# A nanobody against a PqqD family protein from Rhodospirillales

The surface covered by this nanobody combines the edge of a small β-sheet, its adjoining loops and parts of two helices, with aromatic and aliphatic side chains lying among acidic ones. It belongs to a PqqD family protein from Rhodospirillales, and the sequence may represent one domain of that protein. Every structure and outcome described here is computed, and none has been measured.

Target sequence: MPLKQSYTRRQGITEREIDDVIFLVNPDTDALYHLNPVGAALWRLLKDRTNGKEAADLICKAFPDADPTTVKTDIVKLMAEFFDHQLITIAEE

Starting nanobody: QVQLQESGGGLVQPGGSLRLSCAASGSSISTYTMGWYRQPPGKQREWVATIFPSGLKIYADSVKGRFAISRDNAKNTVYLQMNDLKPEDTAVYYCNAEKNLVASWGQGTQVTVSS

Structure prediction before any mutation:
Amino acid sequence: MPLKQSYTRRQGITEREIDDVIFLVNPDTDALYHLNPVGAALWRLLKDRTNGKEAADLICKAFPDADPTTVKTDIVKLMAEFFDHQLITIAEE
Amino acid sequence: QVQLQESGGGLVQPGGSLRLSCAASGSSISTYTMGWYRQPPGKQREWVATIFPSGLKIYADSVKGRFAISRDNAKNTVYLQMNDLKPEDTAVYYCNAEKNLVASWGQGTQVTVSS
């Protein structure tokens, strides 16, 4: 997953909140995906196009006690998981 | 599929400590993101703490400095050390394991903080 490749949410993915826990629903498969707080933050950023570097920088600000290098690695992995589940798509430009 | 069993809950006085355990079976937790959530009486479940496979730990503001999450991959177990407990920490505490955005949950363990 290239660090500077931009992504955005795939159209049609919906959010469900159950007991203050956020899930994403893929309407094509009815699959349900759980978001921990980092996943929820990343999903919020993906409302606009973003790349792994931009996302990691912003999420480091949200979790200032976290090691930035570790956050960057974890965000790139999480974006790859979102992409592999077809929750996000490559954004042009 | 991973199965999770919480233990270590109980009754404790304000200012006391408890350590919760979450024993996992069916899969190694080394590649899972592990977390603790809690559901106070009459309220919705809320996030408490998360530990990533990388070792990164994050906490809800309400527990920072008092709670510590840890994992022991050799024992396939996750812990929540809870210090300086307050009545508002009273809740059922749930362990959760997440891989590839798919979550498994334990059945919960009751923590009651009361004088």
């Amino acid at each position: 997953m290239p660090l500077k490749q931009s992504y955005t949410r795939r159209q049609g993915i919906t959010e469900r909140e159950i007991d203050d826990v956020i899930f994403l629903v893929n309407p094509d498969t009815d699959a349900l995906y759980h978001l921990n707080p980092v996943g929820a933050a990343l999903w919020r950023l993906l409302k606009d196009r973003t790349n792994g570097k931009e996302a990691a920088d912003l999420i480091c600000k949200a979790f200032p006690d976290a090691d930035p290098t570790t956050v960057k690695t974890d965000i790139v992995k999480l974006m790859a998981e979102f992409f592999d589940h077809q929750l996000i798509t490559i954004a042009e430009e | 599929q991973v199965q999770l069993q919480e233990s270590g809950g109980g009754l404790v006085q304000p200012g006391g400590s408890l350590r919760l355990s979450c024993a996992a079976s069916g899969s190694s937790i080394s590649t899972y993101t592990m977390g603790w959530y809690r559901q106070p009486p009459g309220k919705q479940r809320e996030w408490v703490a998360t530990i990533f496979p990388s070792g990164l730990k994050i906490y809800a503001d309400s527990v920072k400095g008092r709670f510590a999450i840890s994992r022991d991959n050799a024992k396939n177990t996750v812990y929540l050390q809870m210090n300086d407990l307050k009545p508002e920490d009273t809740a059922v505490y749930y362990c959760n394991a997440e891989k590839n955005l798919v979550a498994s949950w334990g059945q919960g363990t009751q923590v009651t903080v009361s004088s």

Residues are numbered sequentially along each chain, without an antibody numbering scheme. In the starting model, the binder's CDR2 loop faces target Val38, Phe63 and the helix bearing Asp74. CDR3 lies along target His34 and reaches Phe82 and His85, while framework residues cover target Asp19 to Val21 and Pro37. Each variant is built on the running best and compared with it.

## 1. Ser54 to Glu and Leu56 to Gly

Relative to the running best, this pair of CDR2 edits is likely to be strongly detrimental to binding. Ser54 donates a hydrogen bond to target Asp74, whereas Glu54 forms a salt bridge with target Lys77. Leu56 rests against target Ala66 and Val71, while Gly56 only grazes Thr70 and Asp74.

Even a further salt bridge, from binder Lys64 to target Asp65, does not rescue the variant. The lost hydrogen bond, the missing side chain or both may be responsible, and the starting design is kept.

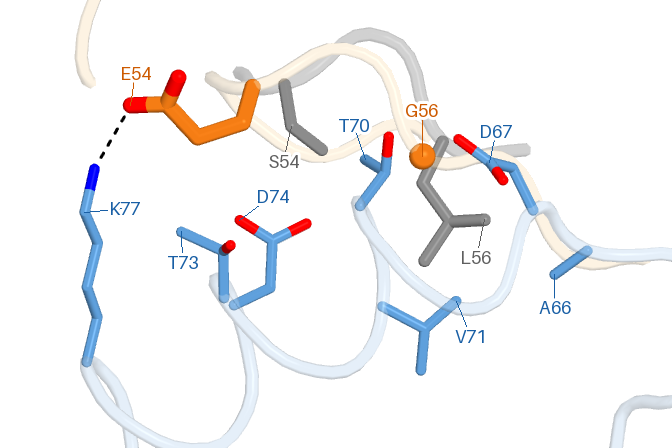
Ser54 to Glu and Leu56 to Gly near target Ala66, Val71, Asp74 and Lys77, with old side chains gray, new ones orange and target residues blue. Dashes in these pictures mark polar contacts in a single prediction; the discussion ignores those that don't recur across predictions.

## 2. Ile58 to Pro

Introduced into this binder, Ile58 to Pro is a predicted setback. Both residues contact target Phe63 from CDR2, and neighbouring binder residues even gain contacts, so the contacts do not explain the loss. Proline lacks an amide hydrogen and restricts the backbone, which may suit this stretch poorly. The edit is dropped.

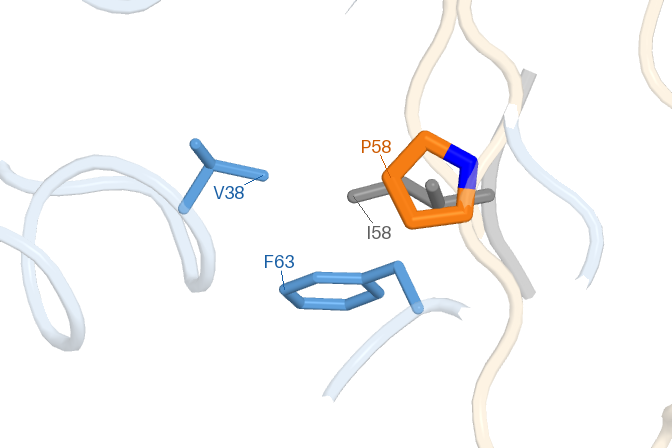
Ile58 to Pro beside target Val38 and Phe63.

## 3. Phe52 to Tyr and Ala103 to Leu

Together these edits appear highly detrimental to predicted binding. In CDR2, Tyr52 keeps the phenylalanine's contact with target Val38 and adds hydrogen bonds to Asn36 and the Val38 backbone. In CDR3, Leu103 reaches target Phe23 as well as His34, which the alanine already touches. Binder Gln44 loses contact with target Asp20.

A buried hydroxyl must give up its water, so new hydrogen bonds need not yield a net gain. The cost cannot be assigned to either edit, and neither is kept.

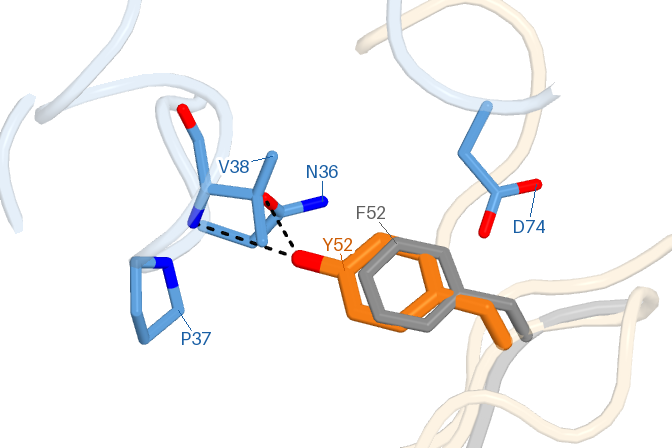
Phe52 to Tyr among target Asn36, Pro37, Val38 and Asp74.

## 4. Leu101 to Tyr

With Leu101 to Tyr in place, the binder is expected to hold the target far more loosely. This CDR3 leucine nestles among target Tyr33, Phe82 and His85, and its backbone hydrogen-bonds to that of His34. The tyrosine variant cannot be placed reliably on the target. A long, rigid ring with a polar tip may be a poor match for this largely aromatic recess, and leucine stays.

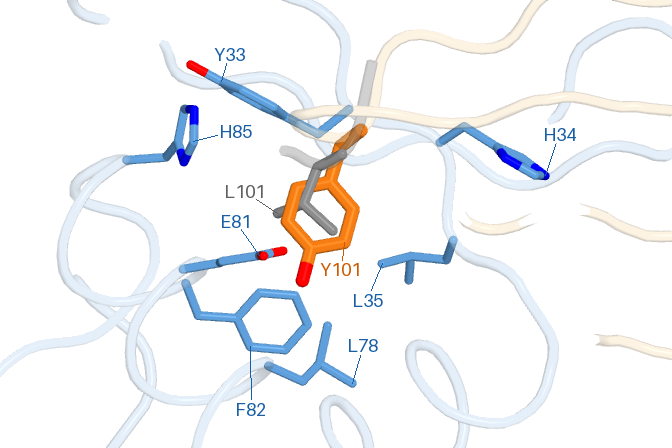
Leu101 to Tyr near target Tyr33, His34, Phe82 and His85.

## 5. Lys57 to Ile

Owing to Lys57 to Ile, the modelled complex strengthens. Neither side chain at this CDR2 position makes lasting contact with the target, so the contacts offer no explanation. Isoleucine favors extended backbones and might steady the segment between binder Leu56 and Ile58. This variant becomes the running best.

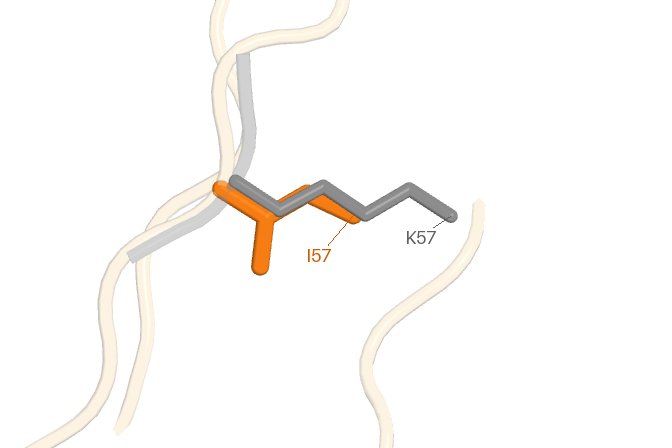
Lys57 to Ile, with no target residue close enough to be drawn.

## 6. Ser54 to Tyr and Leu101 to Ile

For this variant, the computed result is a large loss of binding relative to the running best. Tyr54 lies against target Thr73, Asp74 and Lys77, and a backbone hydrogen bond to Asp74 replaces the serine's bond. Ile101 retains the leucine's partners and adds a backbone hydrogen bond to target Glu81. Binder Phe52 trades target Asn36 for Asp74.

The bulky tyrosine may displace CDR2, or isoleucine, which branches closer to the backbone, may fit less well than leucine. The variant cannot separate these possibilities and is set aside.

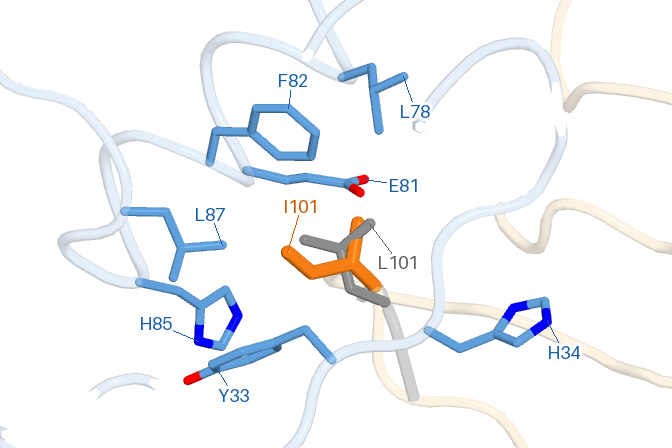
Leu101 to Ile near target Tyr33, His34, Glu81, Phe82 and His85.

## 7. Glu98 to Gln

Glu98 to Gln is likely to be very detrimental to binding, compared with the running best. The CDR3 glutamate hydrogen-bonds to target His34, and with glutamine no dependable arrangement of the complex emerges. The two side chains are almost the same size, which suggests that the charge or hydrogen-bond-accepting character of the carboxylate matters here. Glu98 is retained.

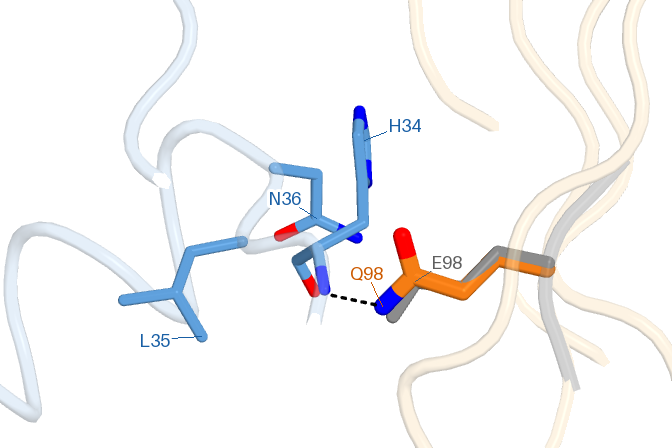
Glu98 to Gln beside target His34, Leu35 and Asn36.

## 8. Asn100 to Gly

In this binder, Asn100 to Gly is a neutral change for predicted binding. The CDR3 residue hydrogen-bonds to target His85 through its backbone, and glycine does the same. The asparagine side chain therefore seems to contribute little. The running best is unchanged.

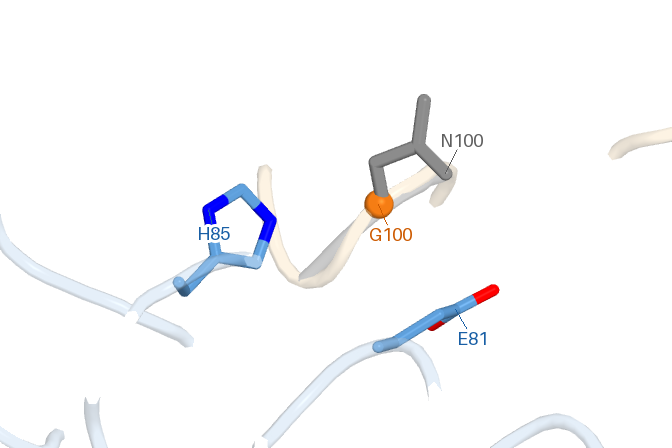
Asn100 to Gly near target Glu81 and His85.

## 9. Leu56 to Thr and Leu101 to Lys

This combination appears severely detrimental to modelled binding. The original leucines contact target Ala66 and Val71 from CDR2, and Tyr33, Phe82 and His85 from CDR3. The variant's position on the target is too uncertain for new contacts to be read. Placing a charged lysine among aromatic rings is a plausible cause, although the two edits are not separated. Neither is carried forward.

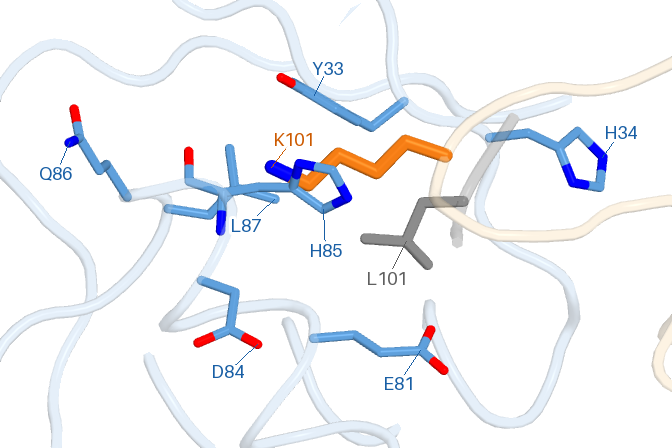
Leu101 to Lys, laid onto the earlier design's pose, near target Tyr33, His34, Glu81 and His85.

## 10. Leu101 to Asp

Once Leu101 to Asp is introduced, the binder is predicted to bind much more loosely, and no trustworthy binding mode remains. Aspartate offers little nonpolar surface to target Tyr33 and Phe82, is costly to strip of water and would bring negative charge near target Glu81. This single edit supports the view that the recess needs a hydrophobic occupant, and Leu101 remains.

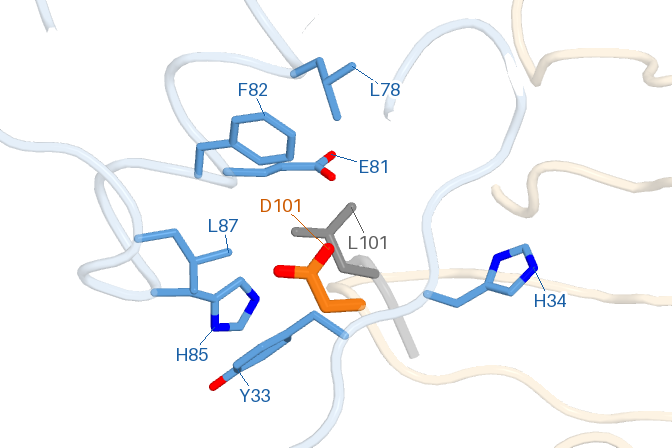
Leu101 to Asp, laid onto the earlier design's pose, near target Tyr33, Glu81, Phe82 and His85.

## 11. Phe52 to Glu and Asn96 to Trp

Owing to these two edits, the computed complex weakens greatly and loses any well-defined arrangement. In the running best, Phe52 covers target Asn36 and Val38, while Asn96, at the base of CDR3, only brushes target His34. Glutamate would put a charge beside Val38 and near the acidic Asp74, and tryptophan may be too large for its site. Either could account for the result, and both are discarded.

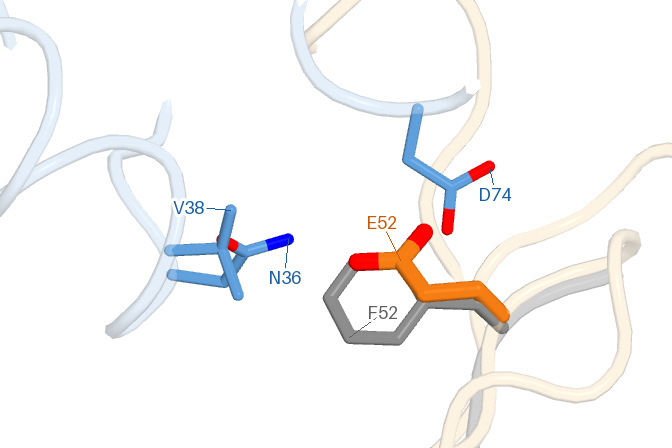
Phe52 to Glu near target Asn36, Val38 and Asp74.

## 12. Leu101 to Tyr with Ile57 present

When Leu101 to Tyr is examined in the binder carrying Ile57, the result is a large predicted loss relative to the running best. This time the contacts can be read. Tyr101 keeps the leucine's partners, reaches target Leu35 and Leu78, and hydrogen-bonds to Glu81. Binder Asn100, however, loses its backbone bond to target His85.

The ring may fit only by shifting the loop. Tyrosine fares badly in both backgrounds despite its extra contacts here, so leucine is kept.

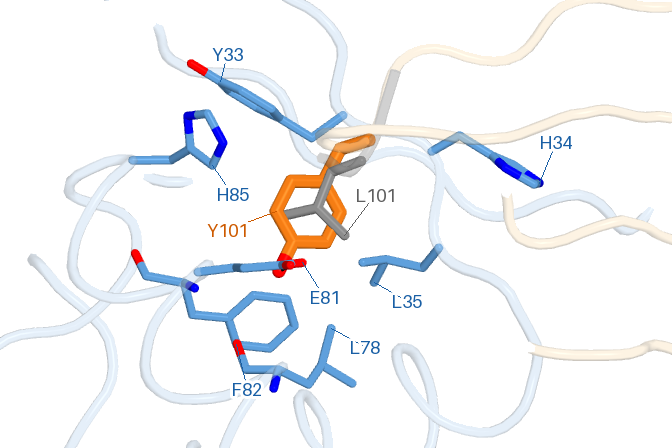
Leu101 to Tyr among target Tyr33, Leu35, Leu78, Glu81, Phe82 and His85.

## 13. Ala103 to Phe

Relative to the running best, Ala103 to Phe is likely to be beneficial for binding. Alanine touches only target His34, whereas phenylalanine spreads across Val21, His34, Leu35 and Asn36 and makes a backbone hydrogen bond to His34. The ring probably fills space that the methyl group leaves open.

The surrounding interface adjusts. Binder Trp47 gains a backbone hydrogen bond to target Asp20 as Gln44 loses contact with that residue, and the backbone bond of Asn100 moves from target His85 to Glu81. Binder Glu98 gives up its bond to His34 and approaches the like-charged Glu81, so that bond is evidently dispensable in this setting. The variant becomes the running best.

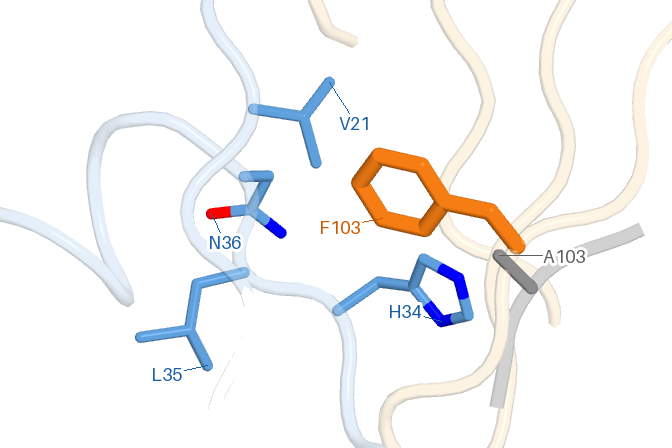
Ala103 to Phe against target Val21, His34, Leu35 and Asn36.

## 14. Leu56 to Thr and Ile58 to Val

Introduced together, these CDR2 edits are a predicted improvement for binding. Thr56 exchanges the leucine's nonpolar contacts with target Ala66 and Val71 for hydrogen bonds to Thr70 and Asp74. Val58 keeps target Phe63 and touches Val38 in place of Pro37. Binder Phe52 moves from target Asn36 to Asp74, Ser54 gains contact with Thr70, and Asn100 loses its bond to Glu81.

Smaller side chains may let the loop settle against the helix, although neither edit can be credited alone. Thr56 also occurs in variant 9, which points toward Lys101 as the likelier problem there. Both edits are carried forward.

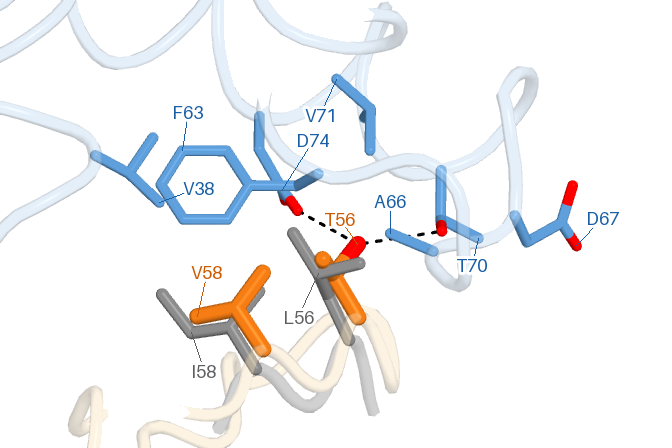
Leu56 to Thr and Ile58 to Val near target Val38, Phe63, Thr70 and Asp74.

## 15. Phe52 to His and Val102 to Ser

These edits appear strongly detrimental to computed binding, leaving the binder's placement unresolved. Phe52 lies against target Val38 and Asp74, and Val102 in CDR3 makes only glancing contact with target Leu32 and His34. Histidine is smaller and more polar than phenylalanine, while serine may alter the shape of CDR3. The cause remains ambiguous, and neither edit is retained.

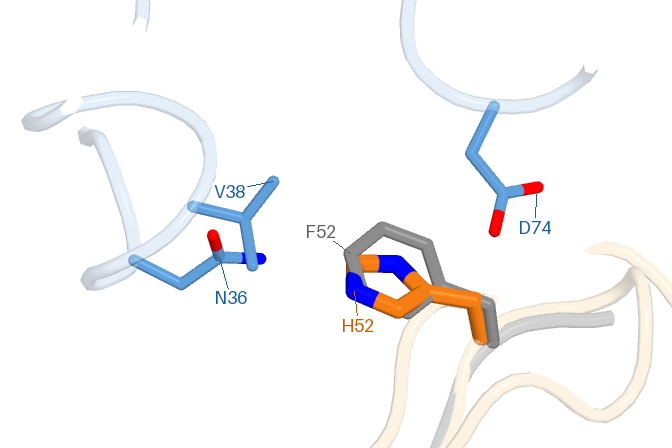
Phe52 to His, laid onto the earlier design's pose, near target Asn36, Val38 and Asp74.

## 16. Phe103 to Tyr

With Phe103 to Tyr, the binder is expected to bind the target more loosely. Tyrosine keeps contact with target His34 but loses Val21, Leu35, Asn36 and the backbone hydrogen bond. The only chemical difference is a hydroxyl, which probably cannot be accommodated where the phenyl ring sits. Phe103 stays.

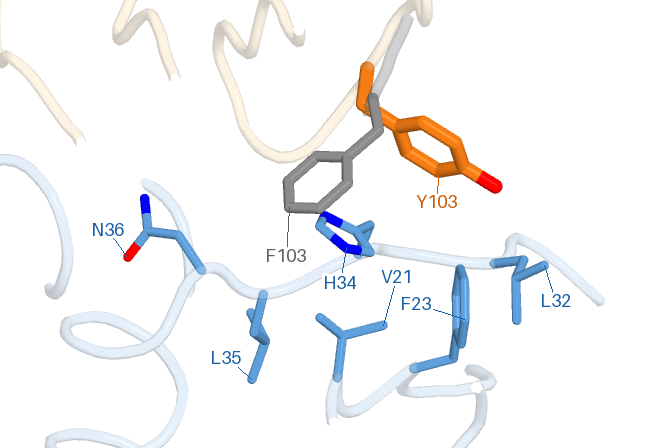
Phe103 to Tyr near target Val21, His34, Leu35 and Asn36.

## The final design and what the target favors

The overall best is variant 14, which carries Leu56 to Thr, Lys57 to Ile, Ile58 to Val and Ala103 to Phe. It is predicted to bind far better than the starting design, and its interface is modelled with confidence.

Final nanobody: QVQLQESGGGLVQPGGSLRLSCAASGSSISTYTMGWYRQPPGKQREWVATIFPSGTIVYADSVKGRFAISRDNAKNTVYLQMNDLKPEDTAVYYCNAEKNLVFSWGQGTQVTVSS

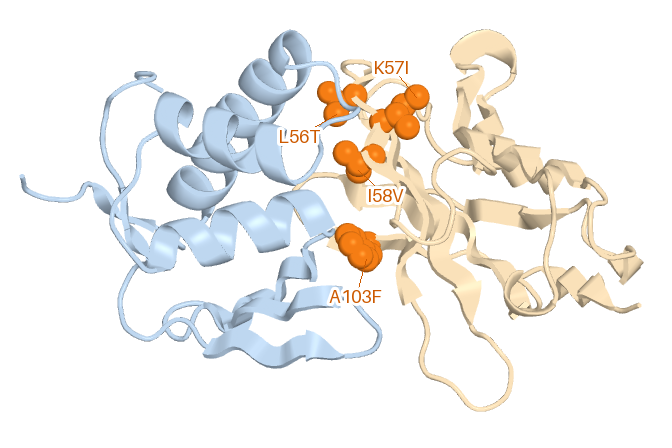
The whole final complex, with the target pale blue, the binder pale orange and the side chains that differ from the start as orange spheres.

In CDR3, the predictions favor hydrophobic side chains of the proper shape: Leu101 among target Tyr33, Phe82 and His85, and Phe103 across Val21 and His34 to Asn36. Both also hydrogen-bond to His34 through the backbone. Glu98 is preferred to glutamine where that is tested, whereas position 100 tolerates glycine.

In CDR2, they favor the small hydroxyl-bearing Ser54 and Thr56 facing target Thr70 and Asp74, with Val58 against Val38 and Phe63. Ile57 helps without direct contact. Phe52 is best left over Val38, although its replacements all come paired with other edits. Framework Tyr37, Gln44, Arg45, Trp47 and Trp105, never varied here, cover target Asp19 to Val21 and Pro37.

The predictions disfavor tyrosine at 101 or 103, charge at 101 and proline at 58. Added hydrogen bonds and salt bridges accompany several large predicted losses, so on this surface the fit of a side chain seems a better guide than the number of its contacts.